A lysine on a loop of the target marked the middle of the binding site, with two acidic side chains nearby and a proline and a phenylalanine following it in sequence. The target was the alkaline phosphatase synthesis transcriptional regulatory protein PhoP from Planctomycetota, possibly a single domain of it, and the binder was a 76-residue minibinder. Nothing was measured at the bench: every structure came from a prediction model, and every effect was judged by that model's interface score.

Target sequence: MIHKMPNSSKKLVPPSENGIALLIVEDTEAIVFLLSHFLSGFCDDIAIARNGLEAVQKVVEATESATPFDVVLMDLQMPVMSGLQAAKELRSRGIDVPLVAMTAGAMEARECRKAGFDAYVAKPFDRRELIGIVKRWSGMLKDQ

Starting binder sequence: QELNISDEELDEVMRRAPKRADKKFSEFLKRLRRRRGASGSAAPTEADMLEAELFRSKLWEEALTEELREFEAARQ

Predicted starting complex, target first:
């Protein structure tokens, strides 16, 4: 589901103010909805992947097409390919895109740095913390 | 007309979902304590703590889904 918010709203992507390209990697529809709602006022383009394999495919495609994502939010517990596996795969290909892990908590977060993640945010999300970490890692704060 | 959720409405969903999840999580903690007691150890292991963390997160995702579904149903 690339384009449409699959949940309760017919407004799939509200206008963005910042020109930030975000990839959300999450298989739970409620989480996709929540993240999209919190971040749509900040991010210009929000793409969705439902597992680590799809995430790797989308990031590689975006990078090769000269339309790279500015930041990736990626859940660790997913079918097919985990977020840890996906991060390792991306880094093994030399892809530097900022990766933010969405973790169950501090115990799960311990393996993130070694896998190539730049940061993490724990579930349940704090709206302010989530927006802050996306702004920081998308490069927006550097331009200020 | 459009089906939207306001920031305030979503904040309320975000407040209720952890509480709903915690009710279910207390049953899991009871089962975990019984399991540790049967093994002769009172202290949780790191594996126990990770299991609990992962399960609580799953319960929160389920609770969030339920809260959003109920919100949509109420709007009809």
């Amino acid at each position: 589901m690339i384009h449409k918010m699959p949940n309760s709203s017919k407004k799939l992507v509200p206008p963005s103010e910042n020109g930030i390209a975000l990839l959300i990697v999450e298989d739970t529809e409620a989480i996709v909805f929540l993240l999209s709602h919190f971040l749509s006022g900040f991010c210009d383009d929000i793409a969705i992947a439902r597992n680590g394999l799809e995430a790797v495919q989308k990031v590689v495609e975006a990078t090769e097409s000269a339309t790279p994502f500015d930041v990736v939010l990626m859940d660790l517990q997913m079918p097919v390919m985990s977020g840890l596996q996906a991060a390792k795969e991306l880094r093994s290909r030399g892809i530097d895109v900022p990766l933010v892990a969405m973790t169950a908590g501090a115990m799960e977060a311990r393996e993130c740095r070694k896998a190539g993640f730049d940061a993490y945010v724990a579930k349940p999300f704090d709206r302010r913390e989530l927006i802050g970490i996306v702004k920081r890692w998308s490069g927006m704060l550097k331009d200020q | 007309q459009e089906l939207n959720i306001s920031d305030e409405e979503l904040d309320e969903v975000m407040r209720r979902a952890p509480k709903r999840a915690d009710k279910k999580f207390s049953e899991f903690l009871k089962r975990l304590r019984r399991r540790r007691g049967a093994s002769g150890s009172a202290a949780p292991t790191e594996a126990d703590m990770l299991e609990a963390e992962l399960f609580r997160s799953k319960l929160w995702e389920e609770a969030l889904t339920e809260e959003l579904r109920e919100f949509e149903a109420a709007r009809q």

In the starting model, the binder's two helices covered a helical face of the target running from Ala30 to Phe38, the loop from Lys123 to Phe125, and a stretch from Ala104 to Arg110. Each step applied one or more mutations to the working design, meaning the best design so far, and was compared with it.

Step 1, S57T, left predicted binding unchanged. Ser57, in the binder's second helix, had rested against target Ala104. Threonine kept that contact, formed a hydrogen bond to the Ala104 backbone and reached target Lys123. The extra methyl group evidently fitted, but the added contacts brought no gain, and the mutation was not kept.

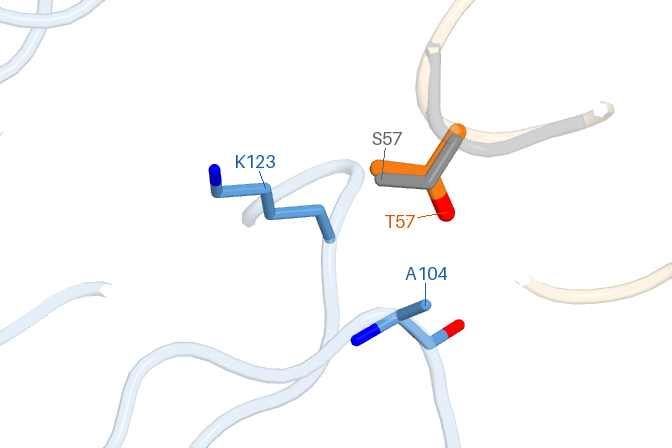
S57T is shown beside target Ala104 and Lys123, with the old side chain gray, the new one orange and target residues blue. Throughout, dashed lines are the polar contacts of just the one model drawn; the text counts only contacts that most of the models share.

In step 2, L3Y/L64G was far inferior by the score. Leu64, in the second helix, had lain against target Ala30, Ile31 and Leu34, whereas glycine held no lasting contact. Tyr3, in the binder's opening loop, now touched target Phe33, as did binder Leu10, and binder Thr65 met Ala30, while binder Met14 lost Phe38. Removing a hydrophobic side chain in favor of helix-destabilizing glycine seemed the likelier cause, although the mutations were not separated. Both were discarded.

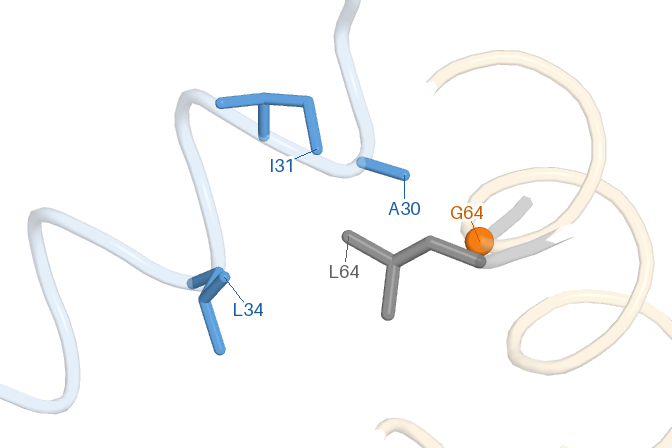
L64G is shown with target Ala30, Ile31 and Leu34.

Step 3 introduced R75K, which scored about level with the working design. Neither basic side chain, near the end of the second helix, engaged the target consistently. Arg75 stayed.

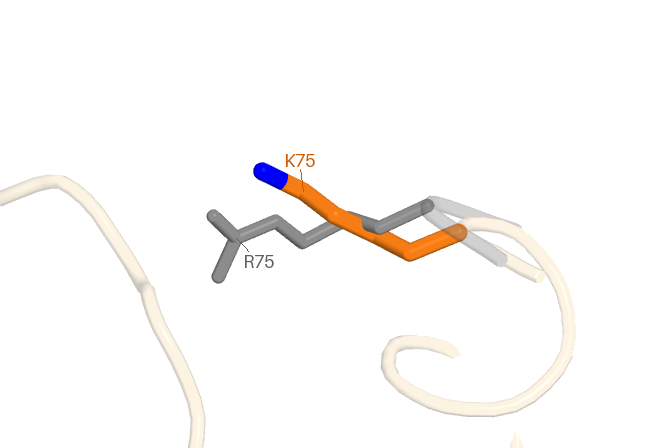
R75K is shown with no target residue near enough to draw.

S6N/E46H, in step 4, made no appreciable difference in silico. Binder loop position 6 only grazed target His37, whether as serine or asparagine. In the second helix, histidine preserved the contact of Glu46 with target Met107 but gave up its salt bridge to Arg110, suggesting that this charge pair contributed little. The pair was not carried forward.

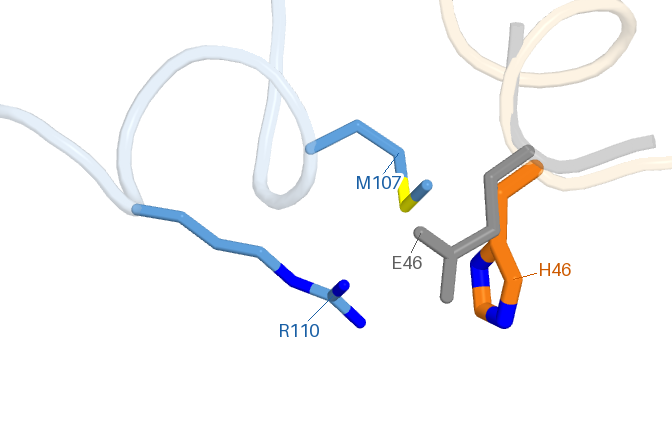
E46H is shown with target Met107 and Arg110.

The calculation was indifferent to step 5, S26A/E72K. Position 26 in the first helix and position 72 in the second had no persistent target contact before or after, which probably explained why even a charge reversal went unnoticed. Neither mutation was retained.

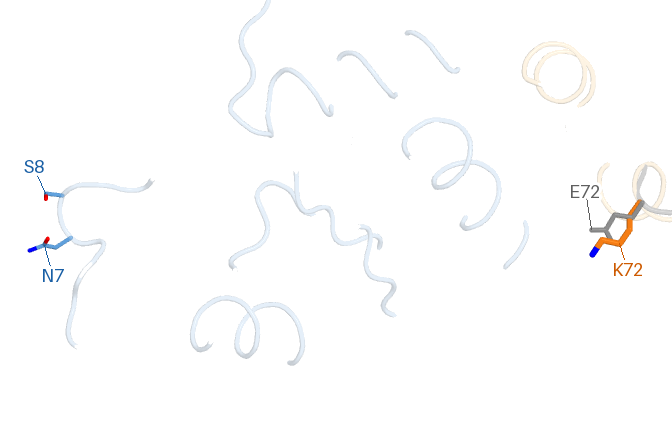
E72K is shown with target Asn7 and Ser8.

Step 6 combined E61A/E72K, and predicted binding was essentially unchanged. Glu61, in the second helix, had formed a salt bridge with target Lys123, hydrogen-bonded to Thr28 and leaned on Ile31, but it also sat near the like charges of target Glu26 and Asp75. Alanine merely brushed Thr28 and Ile31, and binder Lys72 remained out of contact. Lost attraction and relieved repulsion may have roughly cancelled. The working design stood.

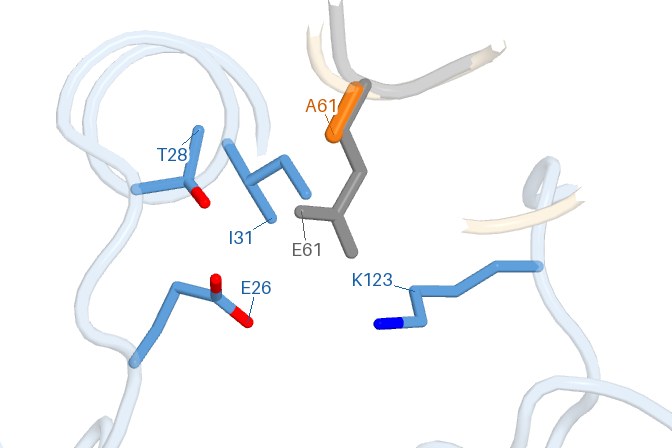
E61A is shown with target Glu26, Thr28, Ile31 and Lys123.

E61L, tried alone in step 7, was predicted to weaken binding. Leucine lay against target Thr28 and Ile31, without the glutamate's hydrogen bond or salt bridge. Alanine had lost those too at no cost, so their absence was an insufficient explanation. More plausibly, a bulky, wholly nonpolar group kept water from the nearby charged residues while offering them no partner. The mutation was rejected.

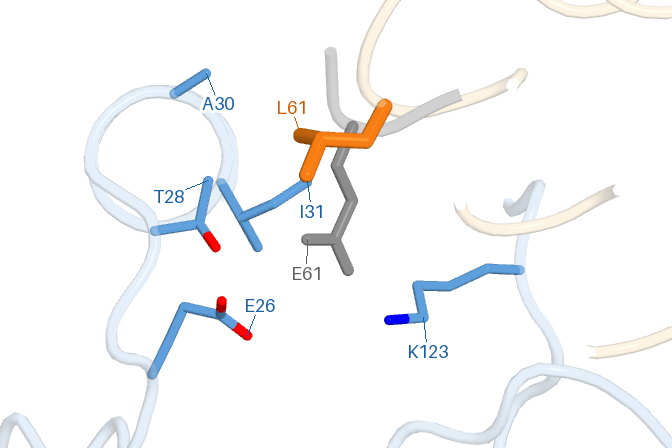
E61L is shown with target Glu26, Thr28, Ala30, Ile31 and Lys123.

Step 8, L10V/E53R, underperformed in silico. Glu53, in the second helix, had hydrogen-bonded to the backbone of target Ala106, Met107 and Glu108 at the start of a helix, where exposed amide groups typically welcome a carboxylate. Arginine could not accept such bonds and only skimmed Ala104 and Gly105. In the first helix, Val10 kept target His37 and Phe38 but no longer reached Leu34. The salt bridges from binder Asp11 to target Arg127 and from binder Glu46 to target Arg110 also disappeared, as did the contact of binder Leu50 with Glu108. Either mutation could have contributed, and both were dropped.

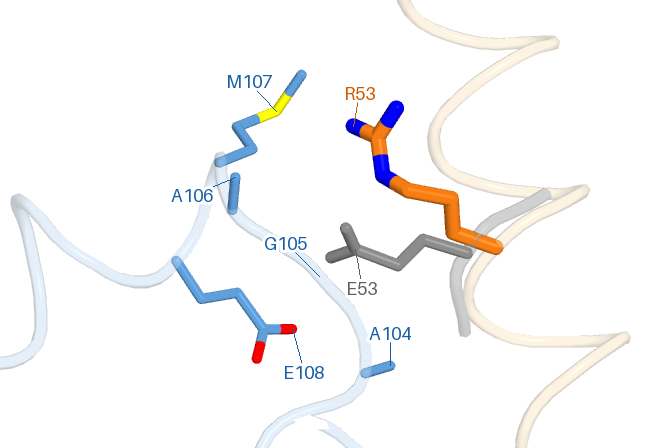
E53R is shown with target Ala104, Gly105, Ala106, Met107 and Glu108.

In step 9, W60M/E61Y was strongly disfavored by the calculation. Trp60, in the second helix, had spanned two parts of the target, touching Ile31 and Leu34 on the helix and Lys123, Pro124 and Phe125 on the loop. The variant could not be placed reliably on the target, so its contacts could not be read. Loss of the broad aromatic ring was a plausible cause, but this step alone could not exclude the tyrosine. The pair was discarded.

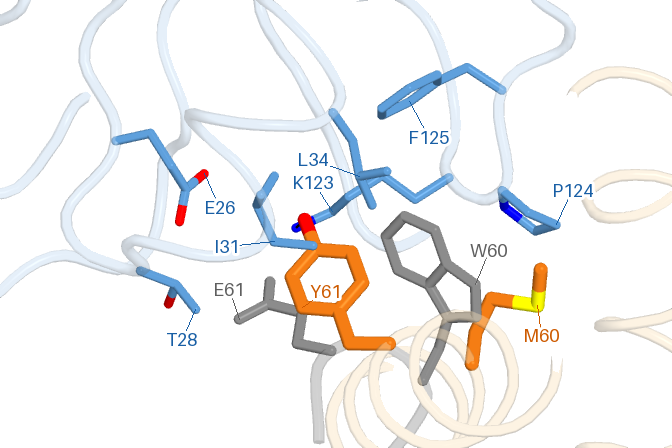
W60M/E61Y is shown with target Glu26, Thr28, Ile31, Leu34, Lys123, Pro124 and Phe125.

Step 10, E46P/E61Y, performed on a par with the working design. Tyr61 hydrogen-bonded to target Glu26, Asp75 and Lys123 and rested on Thr28 and Ile31, offering the charged cluster a polar group that leucine had lacked. Pro46 had no salt bridge and scarcely reached target Met107, while binder Trp60 lost Ile31 and binder Leu64 lost Ala30. The tolerance of tyrosine here pointed toward W60M as the main liability in step 9. Neither mutation was adopted.

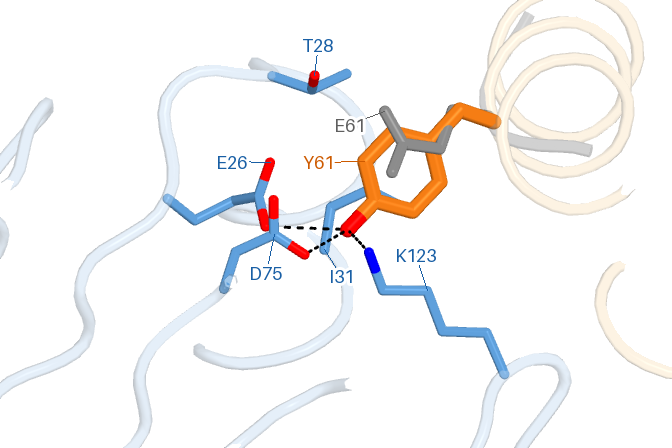
E61Y is shown with target Glu26, Thr28, Ile31, Asp75 and Lys123.

With P18I in step 11, predicted binding was improved. Position 18, in the first helix, touched target Pro124 both before and after, so the contacts alone did not explain the result. Isoleucine may have covered the target's proline ring more closely, or steadied the binder helix by restoring the backbone amide hydrogen that proline lacks. This variant became the working design.

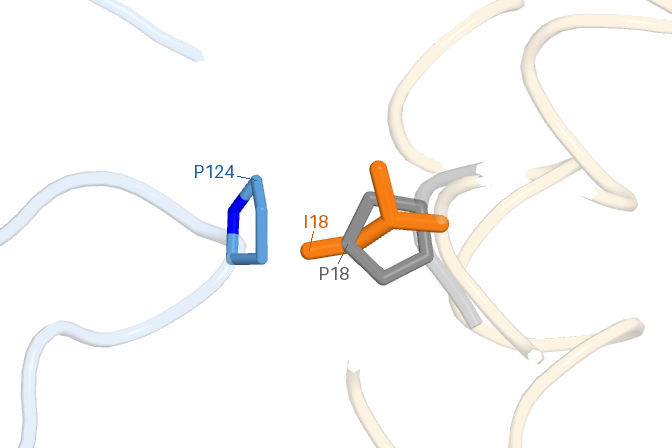
P18I is shown with target Pro124.

Step 12 introduced Q1F/A21M, which outperformed the working design in silico. At the binder's N terminus, Gln1 had only grazed target Phe33. Phenylalanine lay against Glu29, Ala30 and Phe33, and its backbone hydrogen-bonded to Glu29. In the first helix, Ala21 had made no lasting contact, whereas the longer methionine reached target Pro124. Binder Leu64 also recovered its starting contact with Ile31. Both mutations plausibly extended the hydrophobic cover, but their shares could not be separated. They joined P18I in the working design.

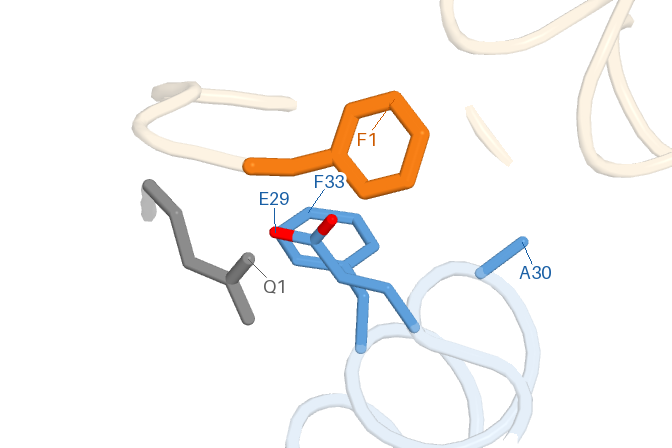
Q1F is shown with target Glu29, Ala30 and Phe33.

W60Y, in step 13, was neither superior nor inferior by the score. Tyrosine retained the tryptophan's contacts with target Ile31, Lys123 and Pro124 but not those with Leu34 and Phe125, and binder Glu61 settled against Thr28. A smaller aromatic ring apparently sufficed to link the target's helix and loop. Trp60 remained in place.

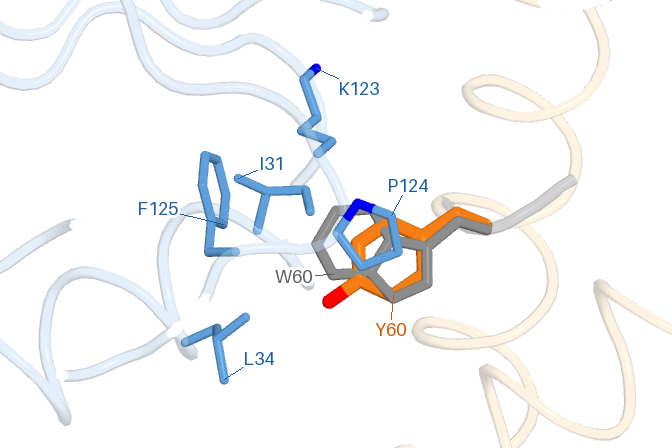
W60Y is shown with target Ile31, Leu34, Lys123, Pro124 and Phe125.

Step 14, L3I/W60Y, left predicted binding about where it was. Binder Leu3 by now rested on target Phe33, and the similarly hydrophobic isoleucine did the same. Tyr60 and Glu61 of the binder repeated their behavior from the previous step, supporting the view that either ring was acceptable. The pair was not kept.

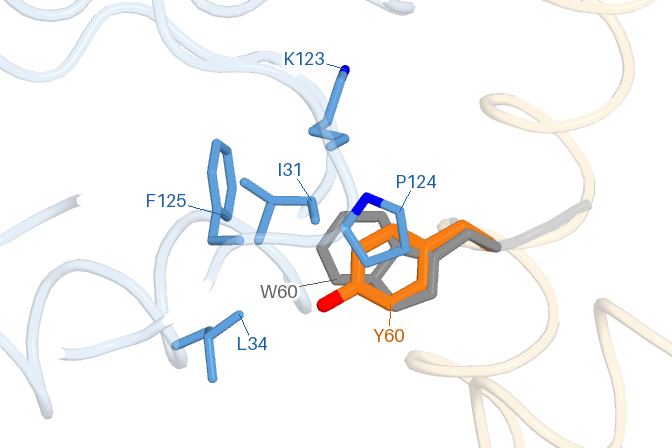
W60Y, from the paired variant, is shown with target Ile31, Leu34, Lys123, Pro124 and Phe125.

In step 15, W60R was predicted to weaken binding greatly. The model found no trustworthy arrangement of the complex, leaving no new contacts to inspect. Arginine would have brought a flexible, positively charged chain into a largely nonpolar site beside target Lys123. Taken with the tyrosine and methionine variants, this suggested that the position needed an aromatic ring, and that length or hydrophobicity alone was not enough. The mutation was rejected.

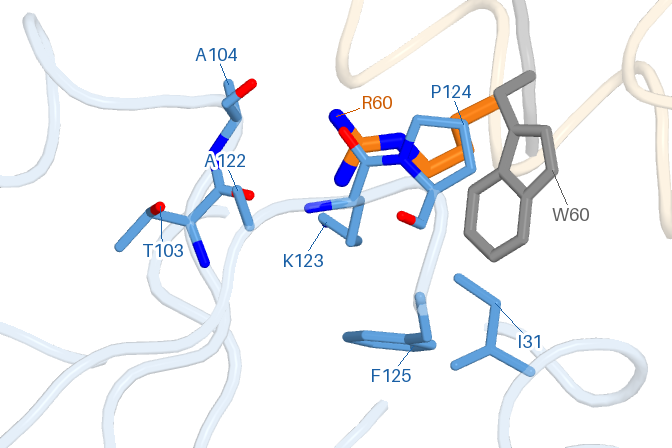
W60R is laid onto the earlier design's pose, with target Ile31, Thr103, Ala104, Ala122, Lys123, Pro124 and Phe125.

Step 16, E2N, was neutral in the calculation. Although it sat between binder Phe1 and Leu3, both of which touched the target, this loop position held no regular contact as either residue, and its charge appeared unimportant. Glu2 stayed.

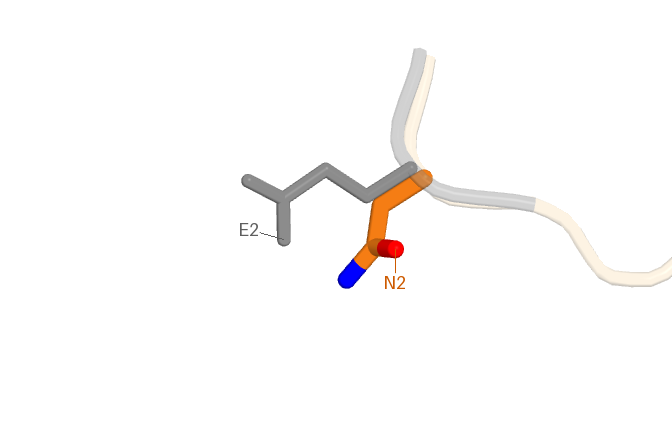
E2N is shown with no target residue close enough to appear.

E46D followed in step 17, with predicted binding unchanged. The shorter aspartate still touched target Met107 but lost the salt bridge to Arg110, and binder Leu54 slipped off Glu108. As with histidine and proline at this position, the salt bridge looked dispensable. The mutation was not carried forward.

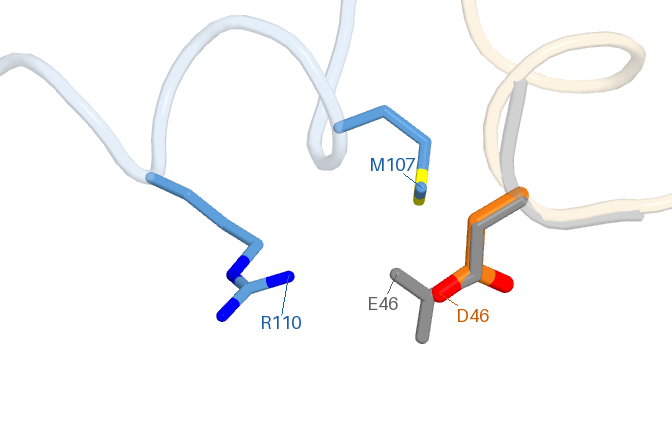
E46D is shown with target Met107 and Arg110.

Step 18, M49K/L54R, roughly matched the working design in silico. Both positions lay in the second helix. Lysine leaned on target Met107 as methionine had, presumably through its aliphatic stem. Arginine lost the leucine's contact with target Gln77 but stayed against Glu108 and added a salt bridge to it. The new charge pair came with no net benefit, and neither mutation was kept.

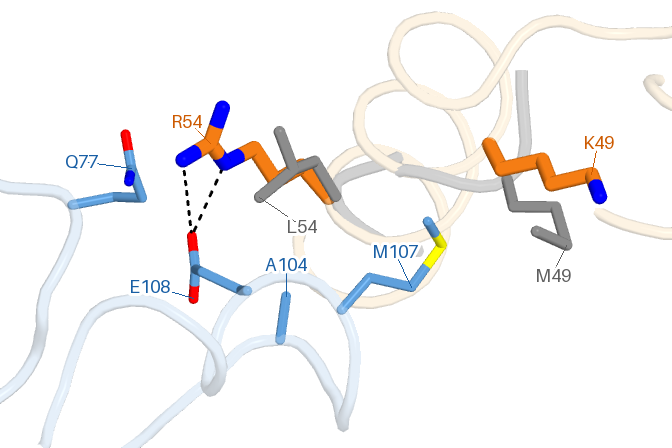
M49K/L54R is shown with target Gln77, Ala104, Met107 and Glu108.

The best design overall was the one reached in step 12, carrying Q1F/P18I/A21M. It was superior to the starting design by the score, and its interface was predicted with confidence.

Final binder sequence: FELNISDEELDEVMRRAIKRMDKKFSEFLKRLRRRRGASGSAAPTEADMLEAELFRSKLWEEALTEELREFEAARQ

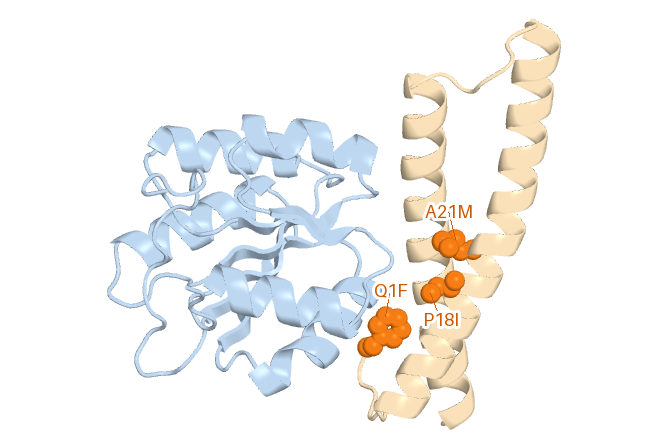
The whole final complex is shown with the target pale blue, the binder pale orange and the side chains that differ from the start as orange spheres.

The predictions favored a binder with an aromatic residue at position 60, either tryptophan or tyrosine, between target Ile31 and the Lys123 loop. Around it they favored nonpolar cover of the target's helical face, supplied by binder Leu64, Leu10 and Met14, with Leu3, Ile5 and Leu68 on Phe33, although several of these were never varied. The gains came from isoleucine at position 18, against target Pro124, and from the joint addition of methionine at 21, against the same proline, and phenylalanine at 1, beside Phe33.

Among polar contacts, binder Glu53 against the target backbone from Ala106 to Glu108 looked the most worth preserving, though it was changed only together with Leu10. Position 61 accepted glutamate and, in paired mutations, small alanine or hydrogen-bonding tyrosine. Salt bridges to target Arg110 and Glu108 seemed to matter little, as did changes away from the interface. The calculation disfavored arginine at 60 and leucine at 61, along with the pairs that put methionine at 60, glycine at 64, or arginine at 53 with valine at 10.